Designing a minibinder against a DUF3291 domain protein

The site on this DUF3291 domain-containing protein, from a Gemmatimonadota bacterium, mixes aromatic side chains with lysines and arginines. A binder has to cover the greasy surfaces while leaving the charges either paired or in water. All structures and binding effects described here are computed estimates that await experimental confirmation.

Target sequence: MPRLAFFTFAILRAPRQHPDSASFLAAIDPTNAAAERAEGFLDQSRVDPDTGRHSWGEPVLPSFVAPDDAPQVTRSLSLWQDLETVFAYAYGGQHAESLRQRKAWFRPPEWPSYVAWWVDETHQPTWDEAVTKLERLHAMGSTPAAFTFKQAFDAEGRPTEVERHRVKRIVEANSGDE

Starting binder, 72 residues: MEERVRAVLEEDGLTVEDALDEAESFDKFGGGPYPYFSSLSFSFPDLLMSEGARLEMIEYLRREYEEERRRQ

Predicted starting complex, target first:
């Protein structure tokens, strides 16, 4: 069964140690825990607390990001069952406070802030692979190799859209974890 | 469409500016999850997924935003 890789990318407005970023840092662990409980979550990159190393290779910067911004980059890389499970997690259950938090934490996007792509069941994605996918998406728009939910593809590379009825059921199931 | 958009803005406590920013971000970049959440995307998935409906919603929100600015 193919699996869906999902990479997110944003740049904080304030340095991580600045008080304006404190609520973002406090949200990381609860957000990771919520993903791990979400329907269709399969796995995600983690940081080894003893060594500081990332489990899916070391992070790299997209070519369009200034090196001076590296300390303010935030990212995630995860594996999901399909389009509907990651869509339900990523876009479901939002409140106005969450949207305002994103605007307070992050610079306005100048490029895509996420990308999805299908991988074989045994494939483990890496940060370098994810950055390459984001760069491809930025340069070319959605293709079967790298896409957003605006123009998504199934595992066979055919255009598709998320199934709304299934998304609503998943969002309701995930809401019980809040 | 306009009635549904207004109802969601009231229910979720969103400003016209917030809704416009999210809809334009979706139009330009497919949206922007962080940390994977957007109340607008959940409330309007059919309006955001249809290009025609999305552009109509964006035009509506732009008019409302300009009207609000003029009254300030």
């Amino acid at each position: 069964m193919p699996r869906l890789a999902f990479f997110t990318f944003a740049i904080l407005r304030a340095p991580r140690q600045h008080p304006d970023s404190a609520s973002f840092l406090a949200a990381i662990d609860p957000t990771n825990a919520a993903a791990e409980r979400a329907e269709g979550f399969l796995d995600q990159s983690r940081v080894d607390p003893d060594t500081g190393r990332h489990s899916w290779g070391e992070p790299v910067l997209p070519s369009f990001v200034a090196p001076d911004d590296a300390p303010q980059v935030t990212r995630s890389l995860s594996l999901w069952q399909d389009l509907e499970t990651v869509f339900a997690y990523a876009y479901g259950g939002q409140h106005a406070e969450s949207l305002r938090q994103r605007k307070a934490w992050f610079r306005p996007p100048e490029w895509p802030s996420y990308v999805a792509w299908w991988v074989d069941e045994t494939h483990q994605p890496t940060w370098d692979e994810a950055v390459t996918k984001l760069e491809r998406l930025h340069a070319m728009g959605s293709t079967p190799a790298a896409f957003t939910f605006k123009q998504a593809f199934d595992a066979e590379g055919r255009p598709t859209e998320v199934e709304r009825h299934r998304v609503k059921r998943i969002v309701e199931a995930n809401s019980g974890d809040e | 469409m306009e009635e549904r958009v207004r109802a969601v803005l009231e229910e979720d406590g969103l400003t016209v500016e917030d809704a416009l920013d999210e809809a334009e971000s979706f139009d330009k970049f497919g949206g922007g999850p962080y940390p994977y959440f957007s109340s607008l995307s959940f409330s309007f998935p059919d309006l955001l997924m249809s290009e025609g409906a999305r552009l109509e919603m964006i035009e509506y929100l732009r008019r409302e935003y300009e009207e609000e600015r003029r009254r300030q």

The binder meets the target mainly through its second helix, its third helix and the long loop between them. Each trial makes one or more swaps in the baseline, meaning the best design so far.

Trial 1 combines D21E, F26Y and G30D. In the binder's second helix, Asp21 forms a salt bridge with target Lys103 and Phe26 rests against Lys150, while the backbone of loop residue Gly30 hydrogen bonds to target Tyr91 and Tyr114. The complex is predicted to be far looser than with the baseline. No reliable pose emerges. Crowding at position 30 is a plausible cause, though the three swaps cannot be separated.

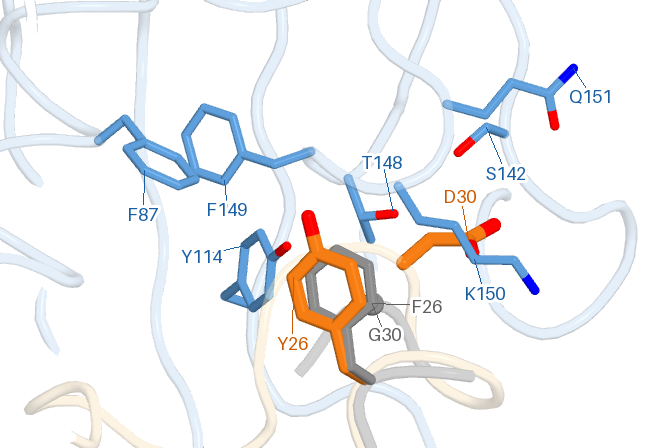
G30D and F26Y laid onto the earlier pose near target Tyr114, Phe149 and Lys150, with old side chains gray, new ones orange and target residues blue. Here and below, any dashes link polar atoms that lie close in one sampled model; the discussion ignores those that don't recur across predictions.

Trial 2 makes Y36V, S38E and S39K in the binder's loop. Tyr36 grazes target Gln94, the Ser38 backbone hydrogen bonds to it, and Ser39 lies against Gln94 and His95. The predicted interface is worse than the baseline's. The variant cannot be placed with confidence, so contacts offer no explanation.

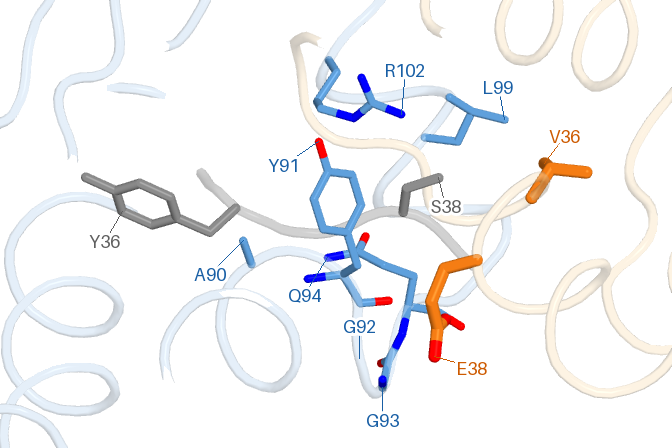
Y36V and S38E laid onto the earlier pose near target Tyr91, Gln94 and Arg102.

Trial 3 makes G30K alone, replacing the glycine whose backbone bonds to target Tyr91 and Tyr114. The swap produces much weaker predicted binding. Again there is no dependable pose. Since variants with either charge here fare badly, the likely requirement is glycine's small size or its backbone freedom.

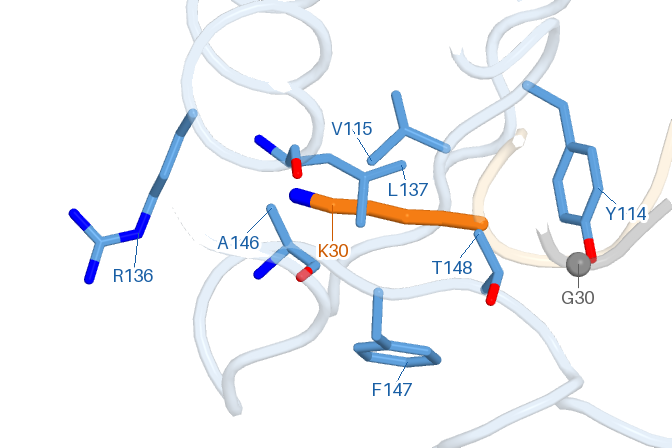
G30K laid onto the earlier pose near target Tyr114, Phe147 and Thr148.

Trial 4 brings together F29T, S39N and D46N. Binder Phe29 covers the target loop from Pro109 to Pro112, Ser39 meets Gln94 and His95, and Asp46, in the third helix, lies against Arg164. The variant is expected to bind less strongly. Asn39 hydrogen bonds to target His95, but Thr29 only brushes Pro112 and Thr148, and Asn46 hardly reaches Arg164. The lost packing may outweigh the new bond.

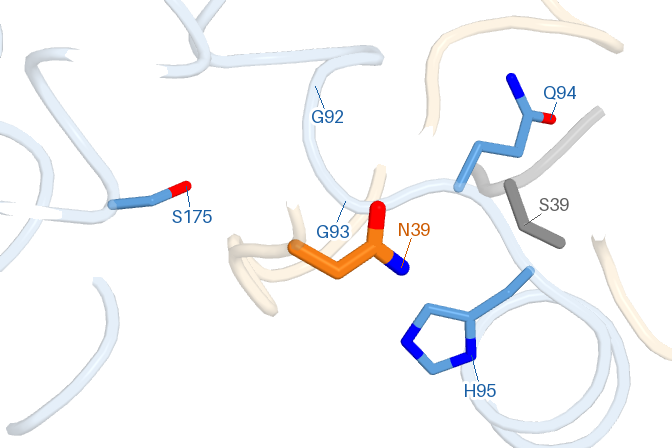
S39N near target Gln94 and His95, with the old binder laid onto the new pose.

Trial 5 makes P45L in the binder's third helix, where Pro45 only skims target Arg164. With this swap, the modelled interaction is strongly favoured, and the variant becomes the baseline. Leu45 packs against target Phe87 and Tyr91, and binder Leu40, Phe42 and Met49 gain contacts with Tyr91, Lys168 and Val162, respectively. Leucine probably covers an aromatic patch that proline cannot reach, and it may also steady the helix. The binder's loop sits differently in this baseline too.

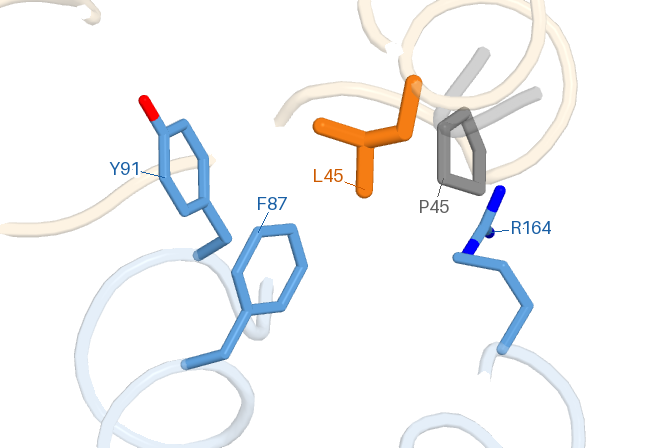
P45L with target Phe87, Tyr91 and Arg164.

Trial 6 combines Y34W, Y36V and D46N. Binder Tyr34 now sits among target Phe6, Thr8, Ala90, Tyr91 and Tyr114, hydrogen bonding to Tyr91. Binder Tyr36 covers a patch including Phe24, Thr31 and Trp105, and Asp46 pairs with Arg164. Predicted binding is on par with the baseline, which stays. Trp34 has no steady contact, Val36 keeps target Thr31 and Trp105, and Asn46 loses the salt bridge. The contacts do not explain why these losses cost so little.

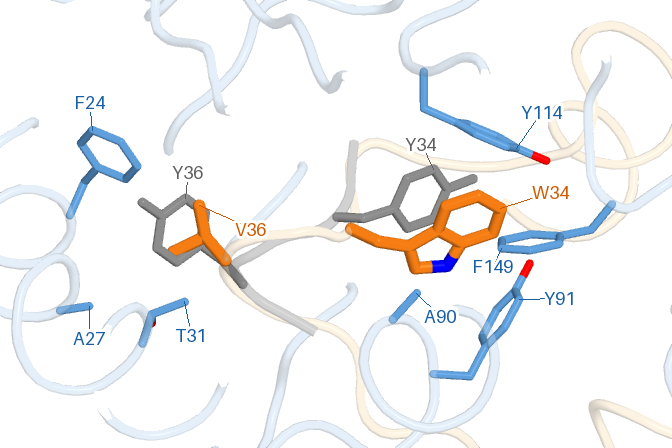
Y34W and Y36V with target Phe24, Thr31, Tyr91 and Tyr114.

Trial 7 makes G31P, Y34F and L40P in the binder's loop. Gly31 lightly touches target Tyr91, Ser113 and Tyr114, Tyr34 fills the pocket by Phe6, and Leu40 leans on Tyr91. The modelled complex is far looser than with the baseline. Both prolines touch target Tyr91, but Phe34 moves to Phe24, Ile28 and Thr31. Binder Gly30 loses its bond to Tyr114, and Phe29 loses part of its packing. The prolines may force the loop into an unsuitable shape.

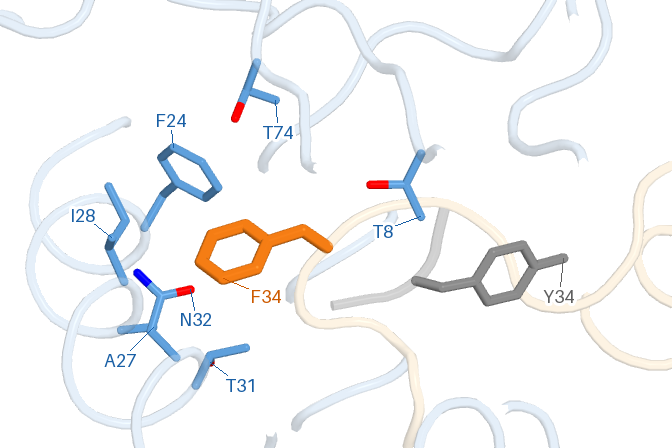
Y34F with target Phe24, Ile28 and Thr31.

Trial 8 introduces P33V, Y34E and L40G. Binder Pro33 contacts target Ala10, Phe106 and Ser113, while Tyr34 occupies its pocket and Leu40 meets Tyr91. The interface is computed to be worse than the baseline's. Glu34 forms a salt bridge with target Arg102, Val33 makes only glancing contact, and Gly40 has no steady partner. A new charge pair apparently cannot repay so much lost nonpolar packing.

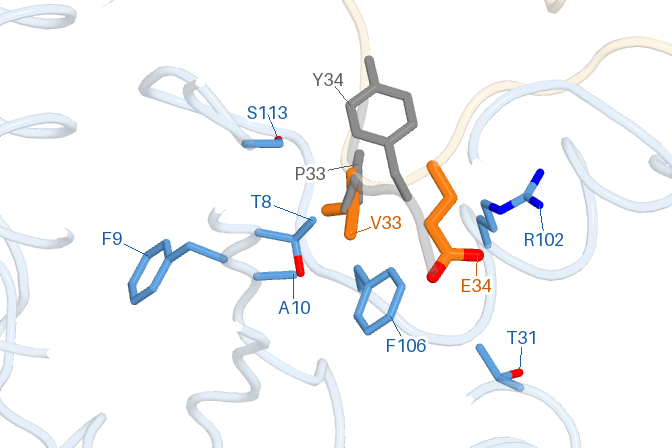
Y34E and P33V with target Thr8, Arg102, Phe106 and Ser113.

Trial 9 makes F37I. In the binder's loop, Phe37 lies against target Tyr89, Ala90 and Tyr91, with a backbone hydrogen bond to Ser98. The swap leaves predicted binding essentially unaltered and is not kept. Ile37 moves to target Ser98, Gln101, Arg102 and Trp105. The loop gains backbone bonds to Ser113 and Tyr91, while binder Glu22 loses its salt bridge to Arg102, so gains and losses may cancel.

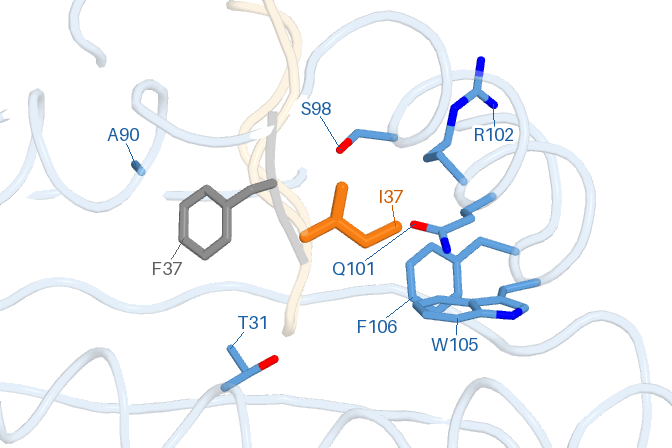
F37I with target Ser98, Gln101, Arg102 and Trp105.

Trial 10 combines F29A, F37M and L40M. Binder Phe29 covers target Pro109 to Pro112, Phe37 meets Tyr89 to Tyr91, and Leu40 also touches Tyr91. The variant is predicted to bind much less strongly. The pose shifts, leaving Ala29 with only target Pro109, Met37 by Phe24 and Trp105, and Met40 on Leu99. Backbone bonds to target Lys150 and Tyr114 from binder Asp27 and Gly30 disappear. Removing the ring at 29 is a reasonable suspect, as in trial 4, though neither trial isolates it.

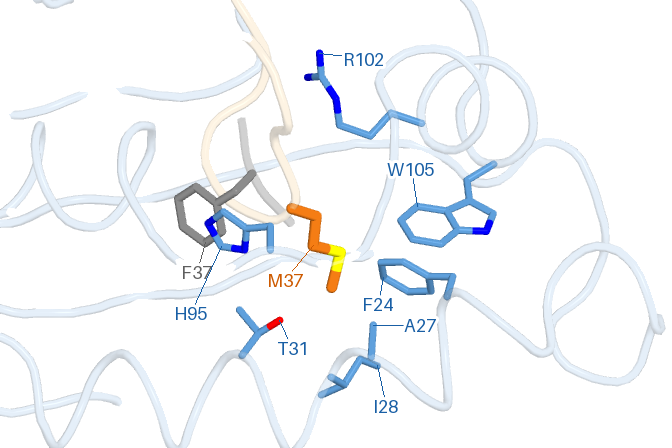
F37M with target Phe24, Ala27, Thr31 and Trp105.

Trial 11 makes L14V, D18K and F29K. Binder Leu14 grazes target Leu99, Asp18 pairs with Arg100 and Lys103, and Phe29 lies on the loop around Trp111. In the prediction, the interaction is strongly disfavoured. No trustworthy pose results. Lys18 would face positive charges and Lys29 would replace a flat packing surface, so either could contribute.

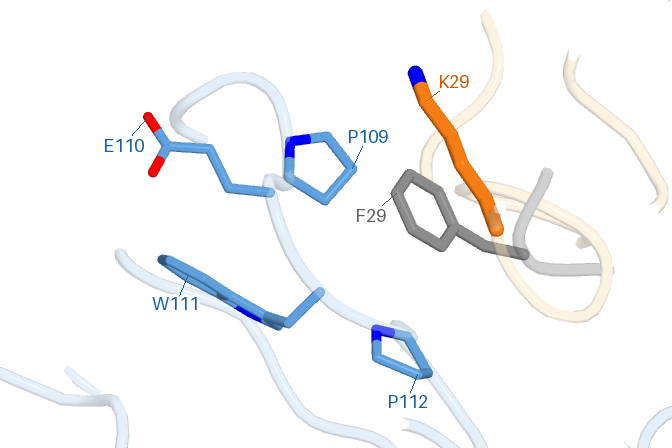
F29K with target Pro109, Glu110, Trp111 and Pro112.

Trial 12 introduces F29H, F42M and L45I. Binder Phe29 spans target Pro109 to Pro112, Phe42 meets Lys168 and Val171, and Leu45 covers Phe87 and Tyr91. The computed outcome is about level with the baseline, which is retained. His29 keeps target Trp111 and Pro112, Met42 meets Val167 and Lys168, and Ile45 holds both aromatic partners. Binder Leu40 adds a backbone bond to Tyr91. Keeping a ring at 29 and nonpolar bulk in the third helix seems sufficient.

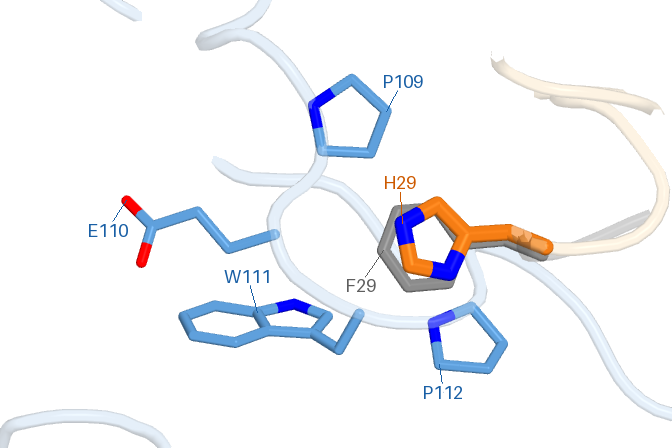
F29H with target Pro109, Glu110, Trp111 and Pro112.

Trial 13 combines F29A, P35E and F42S. Binder Phe29 rests on the Trp111 loop, Pro35 on target Thr8 and Thr31, and Phe42 on Lys168 and Val171. The complex is expected to be far looser than with the baseline. Glu35 hydrogen bonds to target Thr8, but Ala29 only skims Tyr114 and Thr148, and Ser42 keeps just Lys168. Stripping two rings probably removes too much buried surface.

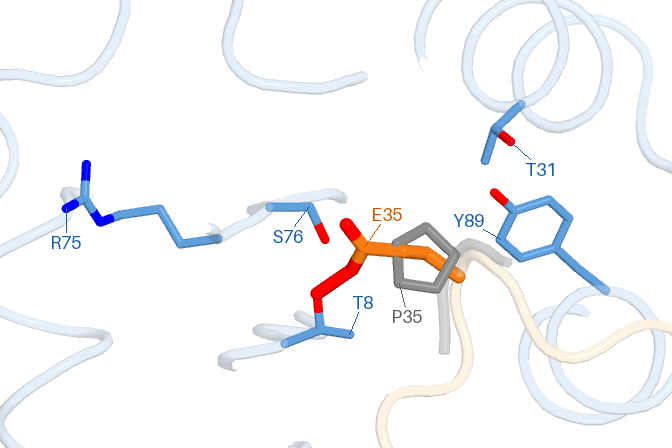
P35E with target Thr8, Thr31 and Arg75.

Trial 14 makes E11R, S25A and Y34F. Glu11, in the binder's first helix, has no steady target contact, Ser25 brushes target Pro109, and Tyr34 sits in its pocket, bonded to Tyr91. The predicted interface is better than the baseline's, and all three swaps are carried forward. Arg11 still lacks a partner, Ala25 still brushes Pro109, and Phe34 keeps the pocket without the hydrogen bond. The contacts do not explain the gain. Alanine may stabilise the second helix, or the pocket may prefer a ring with no hydroxyl to bury.

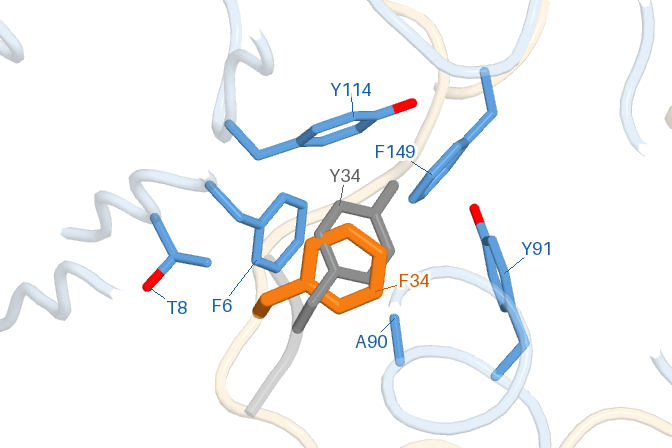
Y34F with target Phe6, Thr8, Ala90, Tyr91 and Tyr114.

Trial 15 makes G31S, at the loop glycine that lightly touches target Tyr91, Ser113 and Tyr114. The swap yields much weaker modelled binding. Ser31 hydrogen bonds to target Ser113 and presses on Tyr114, but binder Pro33 loses its hold on Arg102 and Phe106, and Glu22 leaves Leu99. As with proline in trial 7, a side chain here seems to gain local contacts while displacing its neighbours.

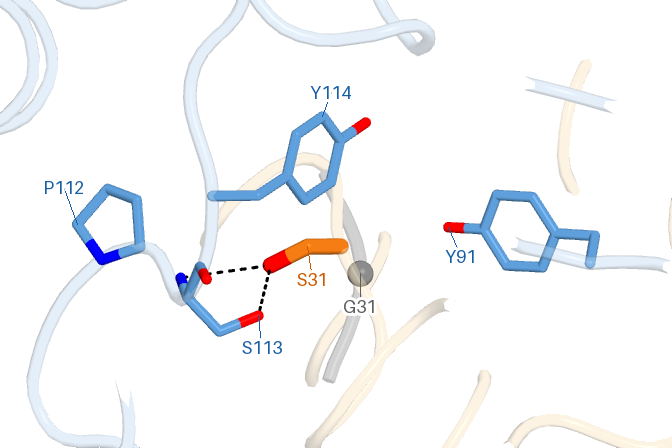
G31S with target Tyr91, Pro112, Ser113 and Tyr114.

The best design is that of trial 14, carrying E11R, S25A, Y34F and P45L. It is predicted to bind far better than the start, and its interface is modelled with confidence.

Final binder: MEERVRAVLERDGLTVEDALDEAEAFDKFGGGPFPYFSSLSFSFLDLLMSEGARLEMIEYLRREYEEERRRQ

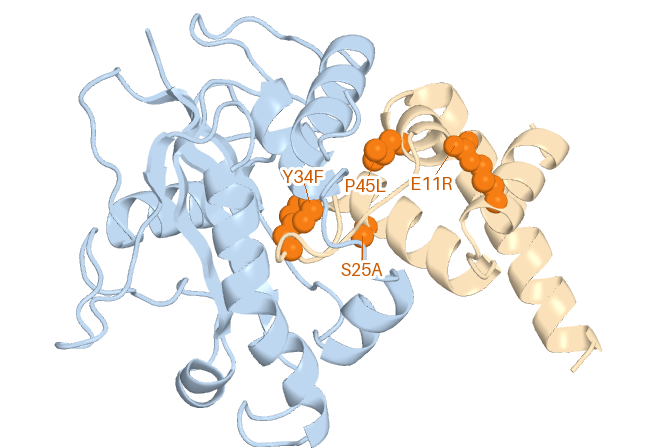
The final complex, with the target pale blue, the binder pale orange and the side chains that differ from the start as orange spheres.

The predictions favour a nonpolar face on the binder's third helix. The clearest evidence is for leucine at 45, against target Phe87 and Tyr91, supported by a bulky side chain at 42 near Val167 and Val171. Isoleucine at 45 and methionine at 42 appear tolerated. They also favour a ring at 29 over target Pro109 to Pro112, although that evidence comes only from combined swaps. Phenylalanine at 34 suits the pocket by target Phe6 and Tyr114, Leu40 covers Tyr91 and Leu99, and positions 36 and 37 can accept smaller nonpolar residues. The best design also keeps acids at 18, 21 and 22, opposite target Arg100, Arg102 and Lys103.

The predictions argue against replacing binder Gly30 or Gly31, where single swaps are very costly. Less directly, they argue against extra prolines in the loop, a positive charge at 18, and trading nonpolar packing for a new hydrogen bond or salt bridge.